# Fitting a minibinder to a sunflower phytocyanin domain

This site on the phytocyanin domain, a cupredoxin from Helianthus annuus, poses a mixed chemical problem. A binder must accommodate a greasy helix, a strand edge with backbone groups available for hydrogen bonding, and a loop where positive charges sit among hydrophobic side chains.

Target sequence: MKANNPSTKIMRLNLVVVTAIAMAYAQIPATLSFYIHLVGGKAWDVPSKPNHYETWAKGEKFTKDDILVFDFCTGMHTVAEVPKVAYDTCNTTAAKTIETLGPTTVTVSNVGMYFFICTKHCQSGQKVAIDVKPS

Starting binder: DLDLKNLKGTKDGNELVIEGEHEDLKIEIHQKDEPDYYKMTLKVSKDGKLKAEDSFDVPKEDLKNGKEEKYDNIYQKKIEEMVEKVKKQ

The predicted pose of the binder on its target:
């Protein structure tokens, strides 16, 4: 039984995440190289420090066509891309889409700013701004 | 826990290769998309030399039927054993 195997999750880049990345690029016929960013460094969760995601993002370099991995258990968190104003105010009604199944992958196909929130915990600091540069 | 740094991917045709660094080791995860299964190949290198390699297949039907935890357990165990073997060499 699943509950009786405590050592089964030693690597955060688990098979579910690997397969999700492969599916994100399944329809692209050309060879593609990209960086993979585990948002938050480990998991997409409520941070213990309010600036955790800002600090993490400043330490990363994001380029066009990179993939963001939001690693969370379904039901615990969400991923919603929002405009900057909604990001600043944690306004969940401006979300283009709300991803509820974890893990979620996002391909940043355009240069520029992206803003992501957890619709449940944005006010607790679970939000991140991503500045994507040209390749 | 195996926290990989500098994660990079290459997608070429039906094959995805993800590589990352753990301490002085390079870990590669290869996933080849075959008609009825994914062929998974795991590689651990040190000092630019391949030190361990192992593989297993994941039937696509088993991912549709909710049996993915079985194969993640195989994956996790193989990676752990490979890394420990190479660290002890």
């Amino acid at each position: 039984m699943k509950a009786n195997n405590p050592s089964t999750k030693i690597m955060r880049l688990n098979l579910v995440v690997v397969t999700a990345i492969a599916m994100a690029y399944a329809q692209i016929p050309a060879t593609l190289s990209f960086y993979i960013h585990l948002v938050g460094g480990k998991a997409w969760d409520v941070p213990s420090k309010p600036n955790h995601y800002e600090t993490w993002a400043k330490g990363e370099k994001f380029t066009k066509d990179d993939i963001l991995v939001f690693d969370f258990c379904t039901g615990m968190h969400t991923v919603a891309e929002v405009p900057k104003v909604a990001y600043d105010t944690c306004n969940t009604t401006a979300a283009k889409t709300i991803e509820t199944l974890g893990p979620t992958t996002v391909t940043v196909s355009n240069v520029g700013m992206y803003f992501f929130i957890c619709t449940k915990h944005c006010q607790s600091g679970q939000k991140v701004a991503i500045d994507v540069k040209p390749s | 826990d195996l926290d990989l740094k500098n994660l990079k991917g290459t997608k070429d045709g039906n094959e995805l290769v993800i590589e990352g660094e753990h301490e002085d080791l390079k870990i590669e995860i290869h996933q080849k998309d075959e008609p009825d299964y994914y062929k998974m190949t795991l590689k651990v290198s040190k000092d630019g030399k391949l030190k361990a390699e192992d593989s297993f297949d994941v039937p696509k039907e088993d991912l549709k039927n909710g049996k993915e935890e079985k194969y993640d357990n195989i994956y996790q165990k193989k990676i752990e054993e490979m890394v420990e073997k190479v660290k002890k060499q």

Every complex here is a computed model, and every binding outcome is predicted rather than measured. Each trial mutates the binder and is compared with the parent sequence, the best design so far. Mutations are carried forward only when predicted binding improves.

## Gly9→Ile

Gly9, in the binder's first strand, pairs its backbone with target Phe34. In our computational screen, isoleucine is predicted to weaken binding greatly. No reliable bound arrangement emerges, perhaps because a side chain here obstructs strand pairing.

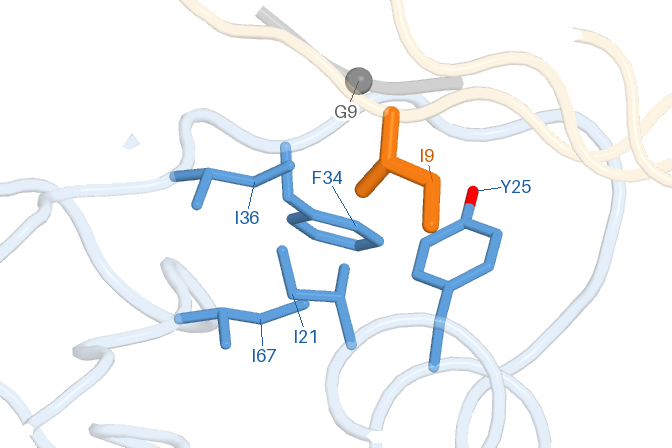
Gly9→Ile near target Ile21, Phe34 and Ile36, with the old residue gray, the new one orange and target residues blue. Dashes in these pictures mark polar contacts in a single prediction; a bond that most other predictions lack is treated as absent in the text.

## Asp3→His, Lys11→Met and Tyr75→Leu

Loop residue Asp3 grazes target Arg12 and Lys42, while first-strand Lys11 meets target Tyr25 and Leu32. Tyr75, in the second helix, covers target Met11 and Leu13 through Leu15, hydrogen-bonding to Leu13's backbone.

The variant's modelled interaction loses strength against the parent sequence. His3 reaches target Gly41 and the new methionine adds target Ala22, but Leu75 keeps only target Met11. Losing the tyrosine's broad coverage may outweigh those gains.

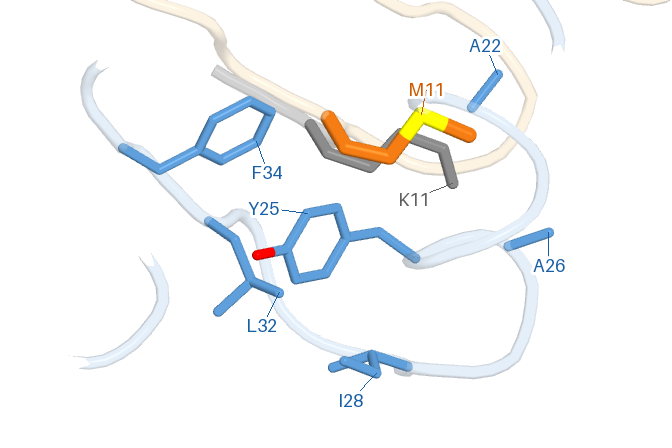
Lys11→Met beside target Ala22, Tyr25 and Leu32.

## Leu2→Phe

Leu2, in the opening loop, bonds to the backbone of target Ile10 and rests against Met11. With phenylalanine, the predicted verdict is essentially no change. The ring adds packing with target Ile10, apparently to little benefit.

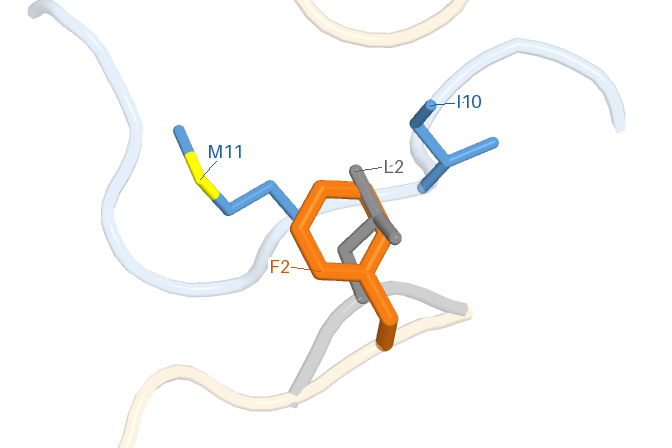
Leu2→Phe beside target Ile10 and Met11.

## Glu68→Asp

Glu68, in the second helix, lies against target Val16. Aspartate is predicted to strengthen binding, and it joins the parent sequence. The shorter side chain only brushes that valine, so it may spare a charged group an unfavorable hydrophobic neighbor.

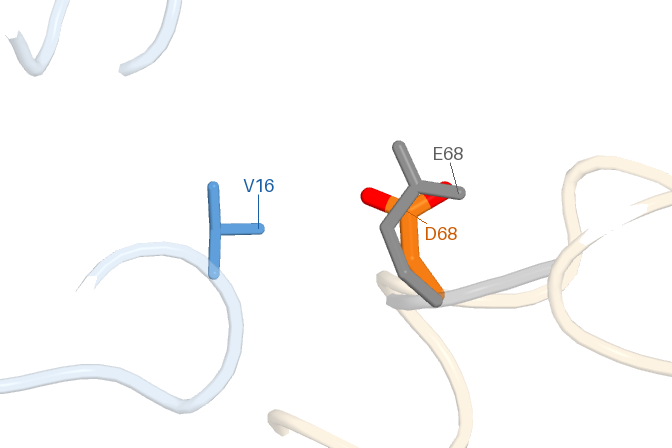
Glu68→Asp beside target Val16.

## Glu80→Gly

Farther along that helix, Glu80 touches target Ile10. The glycine variant keeps roughly the computed strength of the parent sequence. The contact nearly disappears, suggesting that it contributes little, and Glu80 stays.

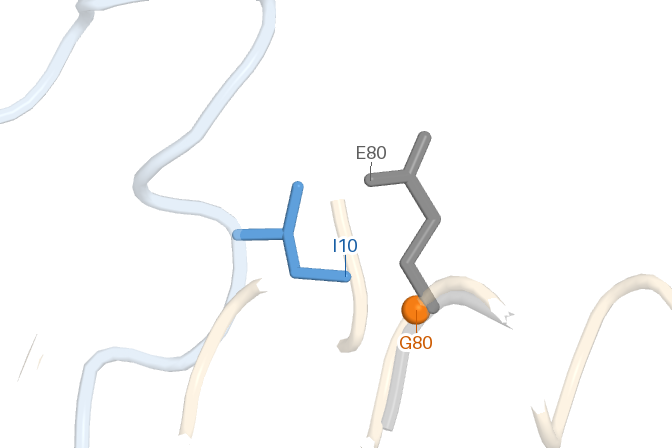
Glu80→Gly beside target Ile10.

## Asp12→Tyr, Ile27→Tyr and Gln31→Val

First-strand Asp12 hydrogen-bonds to target Thr31. In the third strand, Ile27 has no lasting target contact, while Gln31 touches target Val18 and bonds to Thr19.

If these mutations are introduced, the predicted verdict is improvement, and all three enter the parent sequence. Tyr12 lies against target Thr31, Tyr27 grazes target Met11, and Val31 skims target Val18 and Ala22. Elsewhere, target Arg12 gains a backbone bond with binder Leu2 and a salt bridge with binder Asp3. Better loop anchoring may offset the lost hydrogen bonds, though no single mutation can be credited.

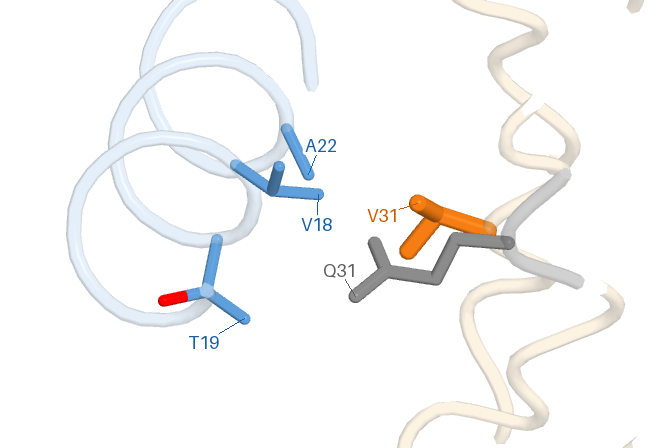
Gln31→Val beside target Val18, Thr19 and Ala22.

## Ile79→Ser

Ile79, in the second helix, nestles against target Ile10 and Met11. Our screen predicts much weaker binding with serine. Of those partners only Met11 remains, and binder Leu2 loses its bond to target Arg12. Hydrophobic bulk here probably steadies the target loop.

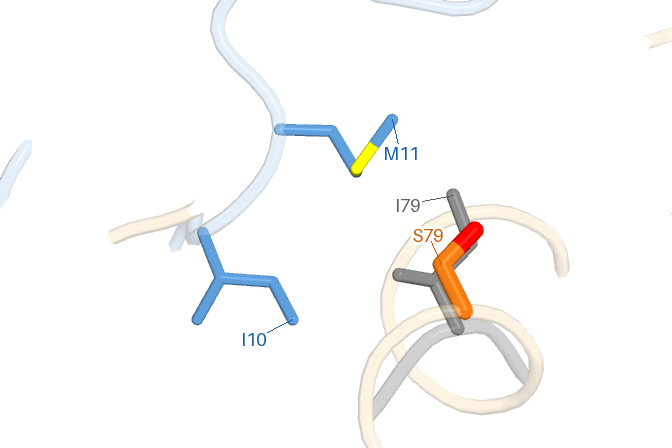
Ile79→Ser beside target Ile10 and Met11.

## Leu2→Val, Lys11→Tyr and Tyr38→Met

Leu2 holds target Ile10 through Arg12, and Lys11 bonds to the backbones of target Tyr25, Ile28 and Leu32. Fourth-strand Tyr38 covers target Thr19 and Ala22.

The modelled interaction loses much of its strength. Val2 preserves its contacts, but Tyr11 drops the bond to target Ile28, and Met38 trades target Ala22 for Met23. Binder Asp1 also loses its salt bridge to target Arg12. Any of these changes could contribute.

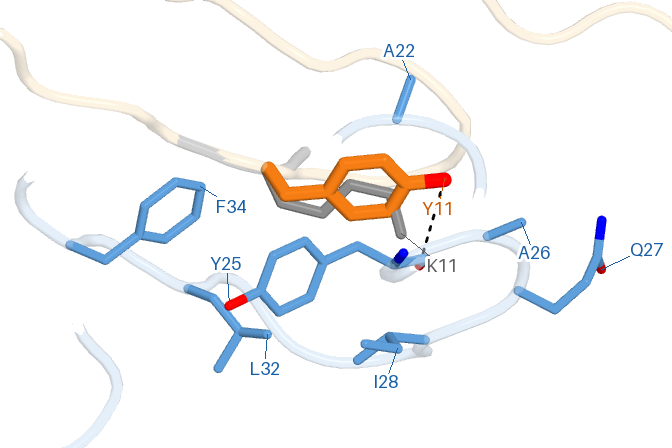
Lys11→Tyr beside target Tyr25, Ile28 and Leu32.

## Val58→Ile

Val58, in the fifth strand, contacts target Leu15. With isoleucine, the computed verdict is impairment. That contact persists, but binder Met40 loses target Leu15 and binder Tyr38 loses target Thr19. The extra carbon may crowd an already filled pocket.

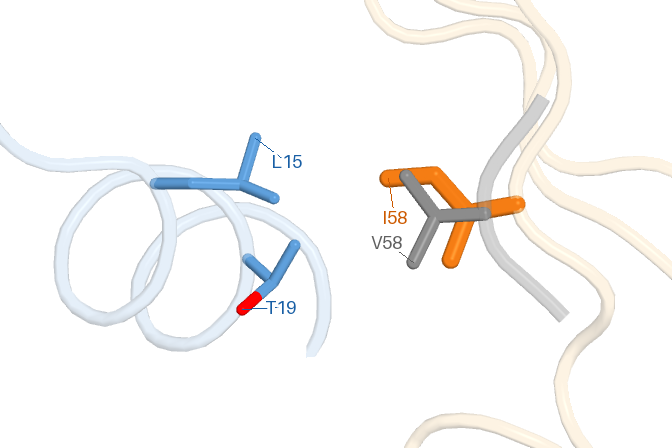
Val58→Ile beside target Leu15 and Thr19.

## Leu7→Val, Lys8→Ala and Phe56→Asn

Loop residue Leu7 touches target Leu13, Ile36 and Leu38. First-strand Lys8 lies along target Tyr35, and fifth-strand Phe56 grazes target Leu15.

Together, the mutations are predicted to weaken binding sharply. The binder shifts, and its Leu2 loses both backbone bonds. Val7 keeps target Ile36 and gains Met11 but releases both leucines. Ala8 still meets target Tyr35, while Asn56 finds no steady partner. The smaller side chains may no longer hold the original alignment.

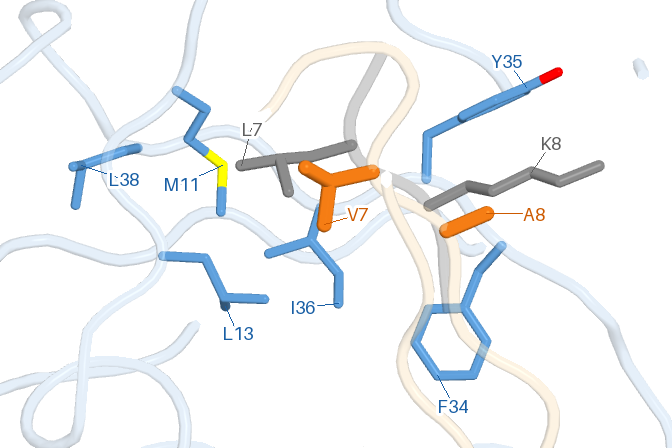
Leu7→Val and Lys8→Ala near target Leu13, Tyr35, Ile36 and Leu38.

## Val31→Leu

Third-strand Val31 lightly touches target Val18 and Ala22. The leucine variant loses predicted strength against the parent sequence. It presses against both residues and target Thr19, so added contact is no guarantee of a gain. A compact side chain seems to suit this helix face better.

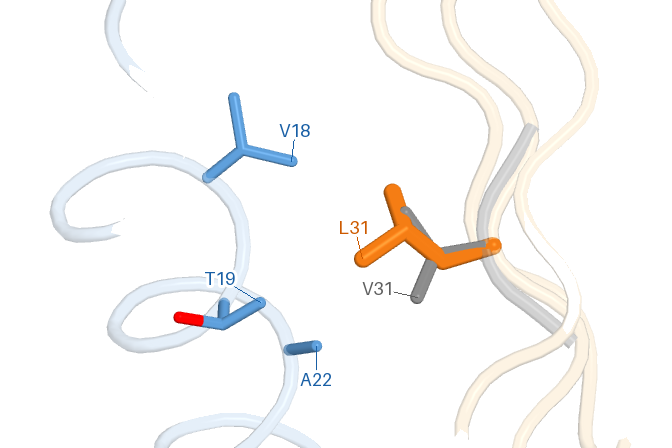
Val31→Leu beside target Val18, Thr19 and Ala22.

## Leu4→Phe, Tyr38→Asn and Leu63→Ala

Loop residue Leu4 meets target Met11. Tyr38 covers target Thr19 and Ala22, and first-helix Leu63 shares that threonine.

The predicted verdict is severe impairment. The binder moves, Phe4 contacts target Leu38 instead, and Asn38 scarcely reaches target Thr19, which Ala63 still touches. Loosening the hold on both loop and helix is a plausible cause.

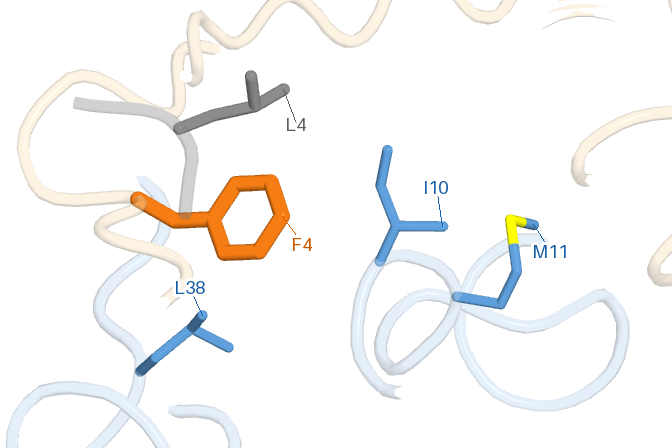
Leu4→Phe near target Ile10, Met11 and Leu38.

## Tyr12→Phe, Leu16→Tyr and Asp72→Asn

Tyr12 rests on target Thr31, and second-strand Leu16 sits among target Ile21, Ala22 and Phe34. Asp72, in the second helix, forms a salt bridge with target Lys9 and bonds to Leu15's backbone.

In our screen, this combination is predicted to weaken binding greatly. Phe12 only skims its partner, and Tyr16 reaches target Val18 but leaves Phe34. Asn72 keeps the backbone bond without the salt bridge. Lost charge pairing and added bulk may both matter.

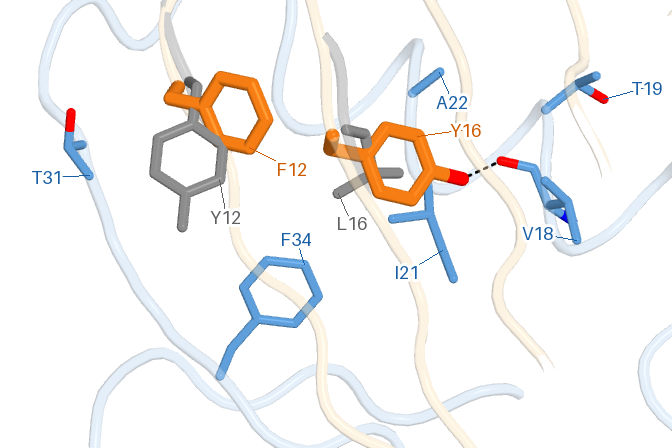
Leu16→Tyr and Tyr12→Phe near target Val18, Ile21, Thr31 and Phe34.

## Asp3→Ser, Lys8→Met and Leu16→Arg

Asp3 pairs with target Arg12, Lys8 touches target Tyr35, and Leu16 occupies the patch around target Ile21 and Phe34. The computed interaction falls far below that of the parent sequence. The binder cannot be placed reliably, possibly because arginine brings charge into a hydrophobic patch while serine removes a salt bridge.

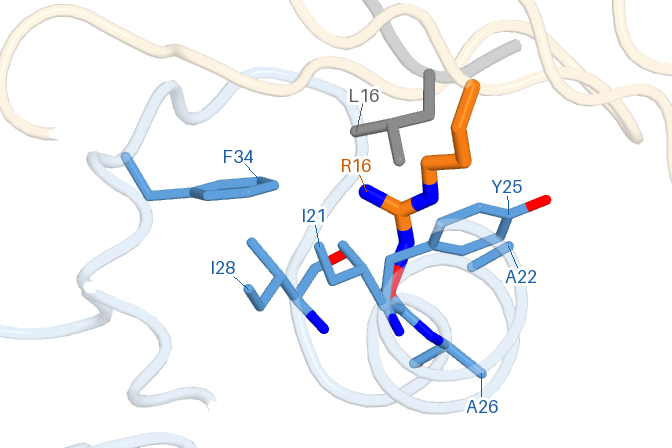
Leu16→Arg near target Ile21, Ala22 and Phe34.

## Leu2→Tyr, Glu69→Lys and Ile79→Glu

Leu2 and Ile79 both contact target Ile10 and Met11, while second-helix Glu69 grazes target Lys9. With these mutations, the modelled verdict is major impairment. Tyr2 loses the backbone bonds, Lys69 has no steady partner, and Glu79 keeps only target Ile10. Salt bridges from binder Asp3 and Asp72 also vanish, suggesting a broadly disturbed grip on the loop.

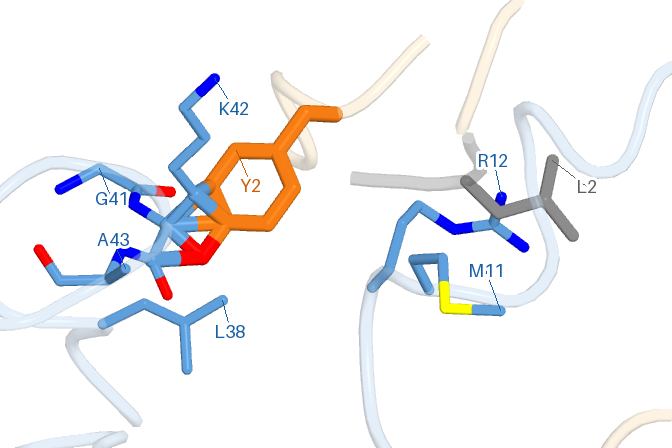
Leu2→Tyr near target Met11, Arg12 and Leu38, with the old binder laid onto the new pose.

## Gly9→Tyr, Tyr38→Met and Tyr71→Phe

Gly9 pairs with target Phe34, Tyr38 covers target Thr19 and Ala22, and second-helix Tyr71 brushes target Leu15. Binding is predicted to weaken drastically. No dependable complex results. Obstruction at binder position 9 would agree with the isoleucine trial, although the other mutations may contribute.

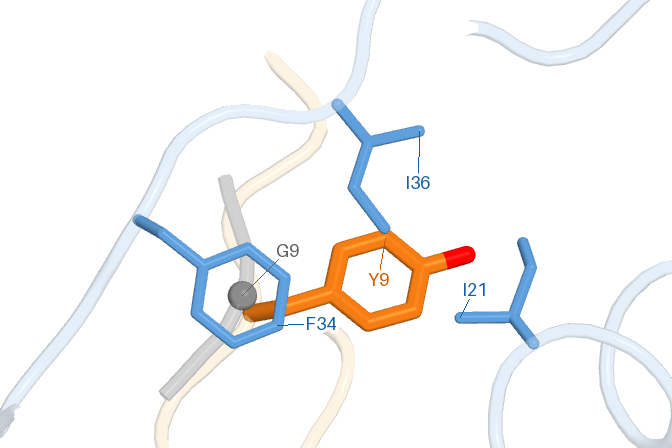
Gly9→Tyr near target Ile21, Phe34 and Ile36.

## Leu2→Met, Leu16→Glu and Tyr75→Ile

Leu2 and Tyr75 hold the loop around target Met11, and Leu16 meets target Ile21, Ala22 and Phe34. The variant loses a great deal of predicted strength. Its placement is too uncertain to assign contacts, but burying a carboxylate and removing the tyrosine are both plausible costs.

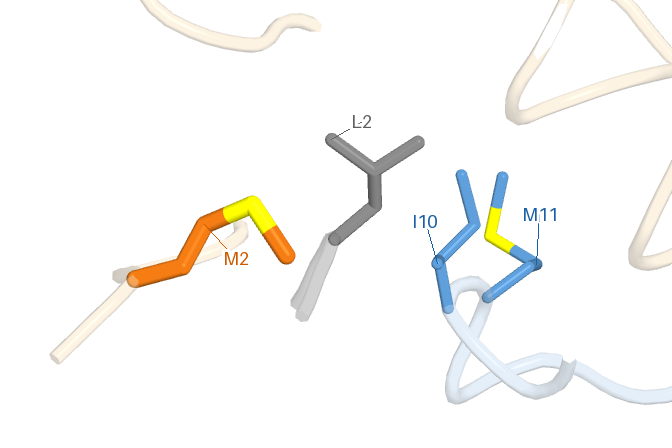
Leu2→Met beside target Ile10 and Met11, with the variant laid onto the earlier design's pose.

## Ile29→Trp

Third-strand Ile29 contacts target Val18. If tryptophan is introduced, the predicted verdict is severe impairment. The ring adds target Leu13, but binder Asp1 and Leu2 lose their bonds to target Arg12, and binder Asn73 loses its bond to target Lys9. The bulky ring probably displaces the loop.

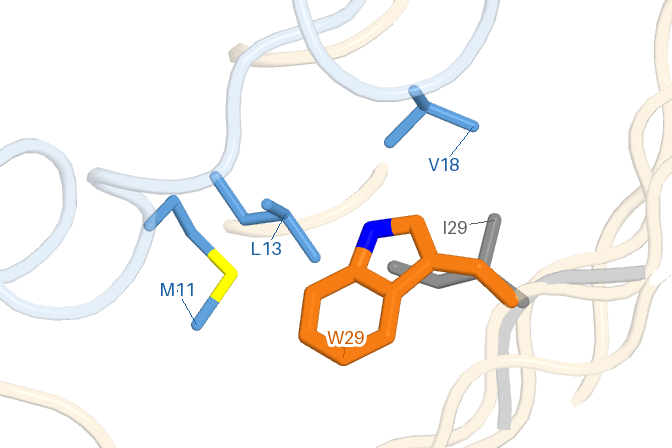
Ile29→Trp near target Met11, Leu13 and Val18.

## What this target wants from a binder

The best design carries Asp12→Tyr, Ile27→Tyr, Gln31→Val and Glu68→Asp. Its interface is modelled with confidence, and it is predicted to bind far better than the start.

Final binder: DLDLKNLKGTKYGNELVIEGEHEDLKYEIHVKDEPDYYKMTLKVSKDGKLKAEDSFDVPKEDLKNGKDEKYDNIYQKKIEEMVEKVKKQ

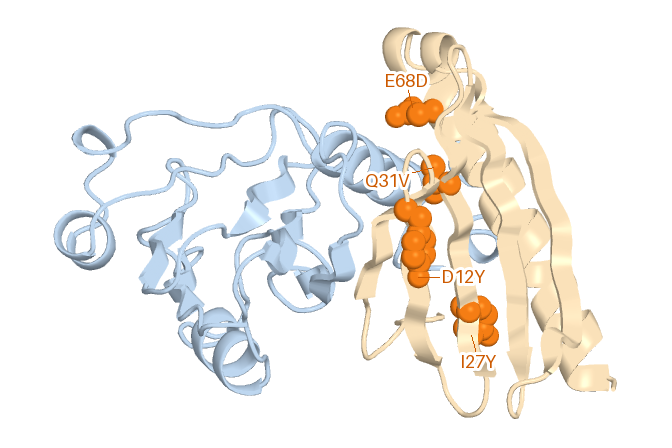
The final complex, with the target pale blue, the binder pale orange and side chains that differ from the start as orange spheres.

The predictions favor a binder that pairs its backbone with the target's strand, keeping glycine at binder position 9. They favor hydrophobic Ile79 against the target loop, the shorter acid at 68, and modest aliphatic side chains at 29, 31 and 58 against the target helix.

Less directly, the combined mutations support leucines at binder positions 4, 7 and 16, tyrosines at 38 and 75, and aspartates at 3 and 72 facing target Arg12 and Lys9. Binder positions 2 and 80 show some latitude. The predictions argue against charge in the hydrophobic patches, loss of the loop's anchoring bonds, and enlargement of side chains that already fit the helix.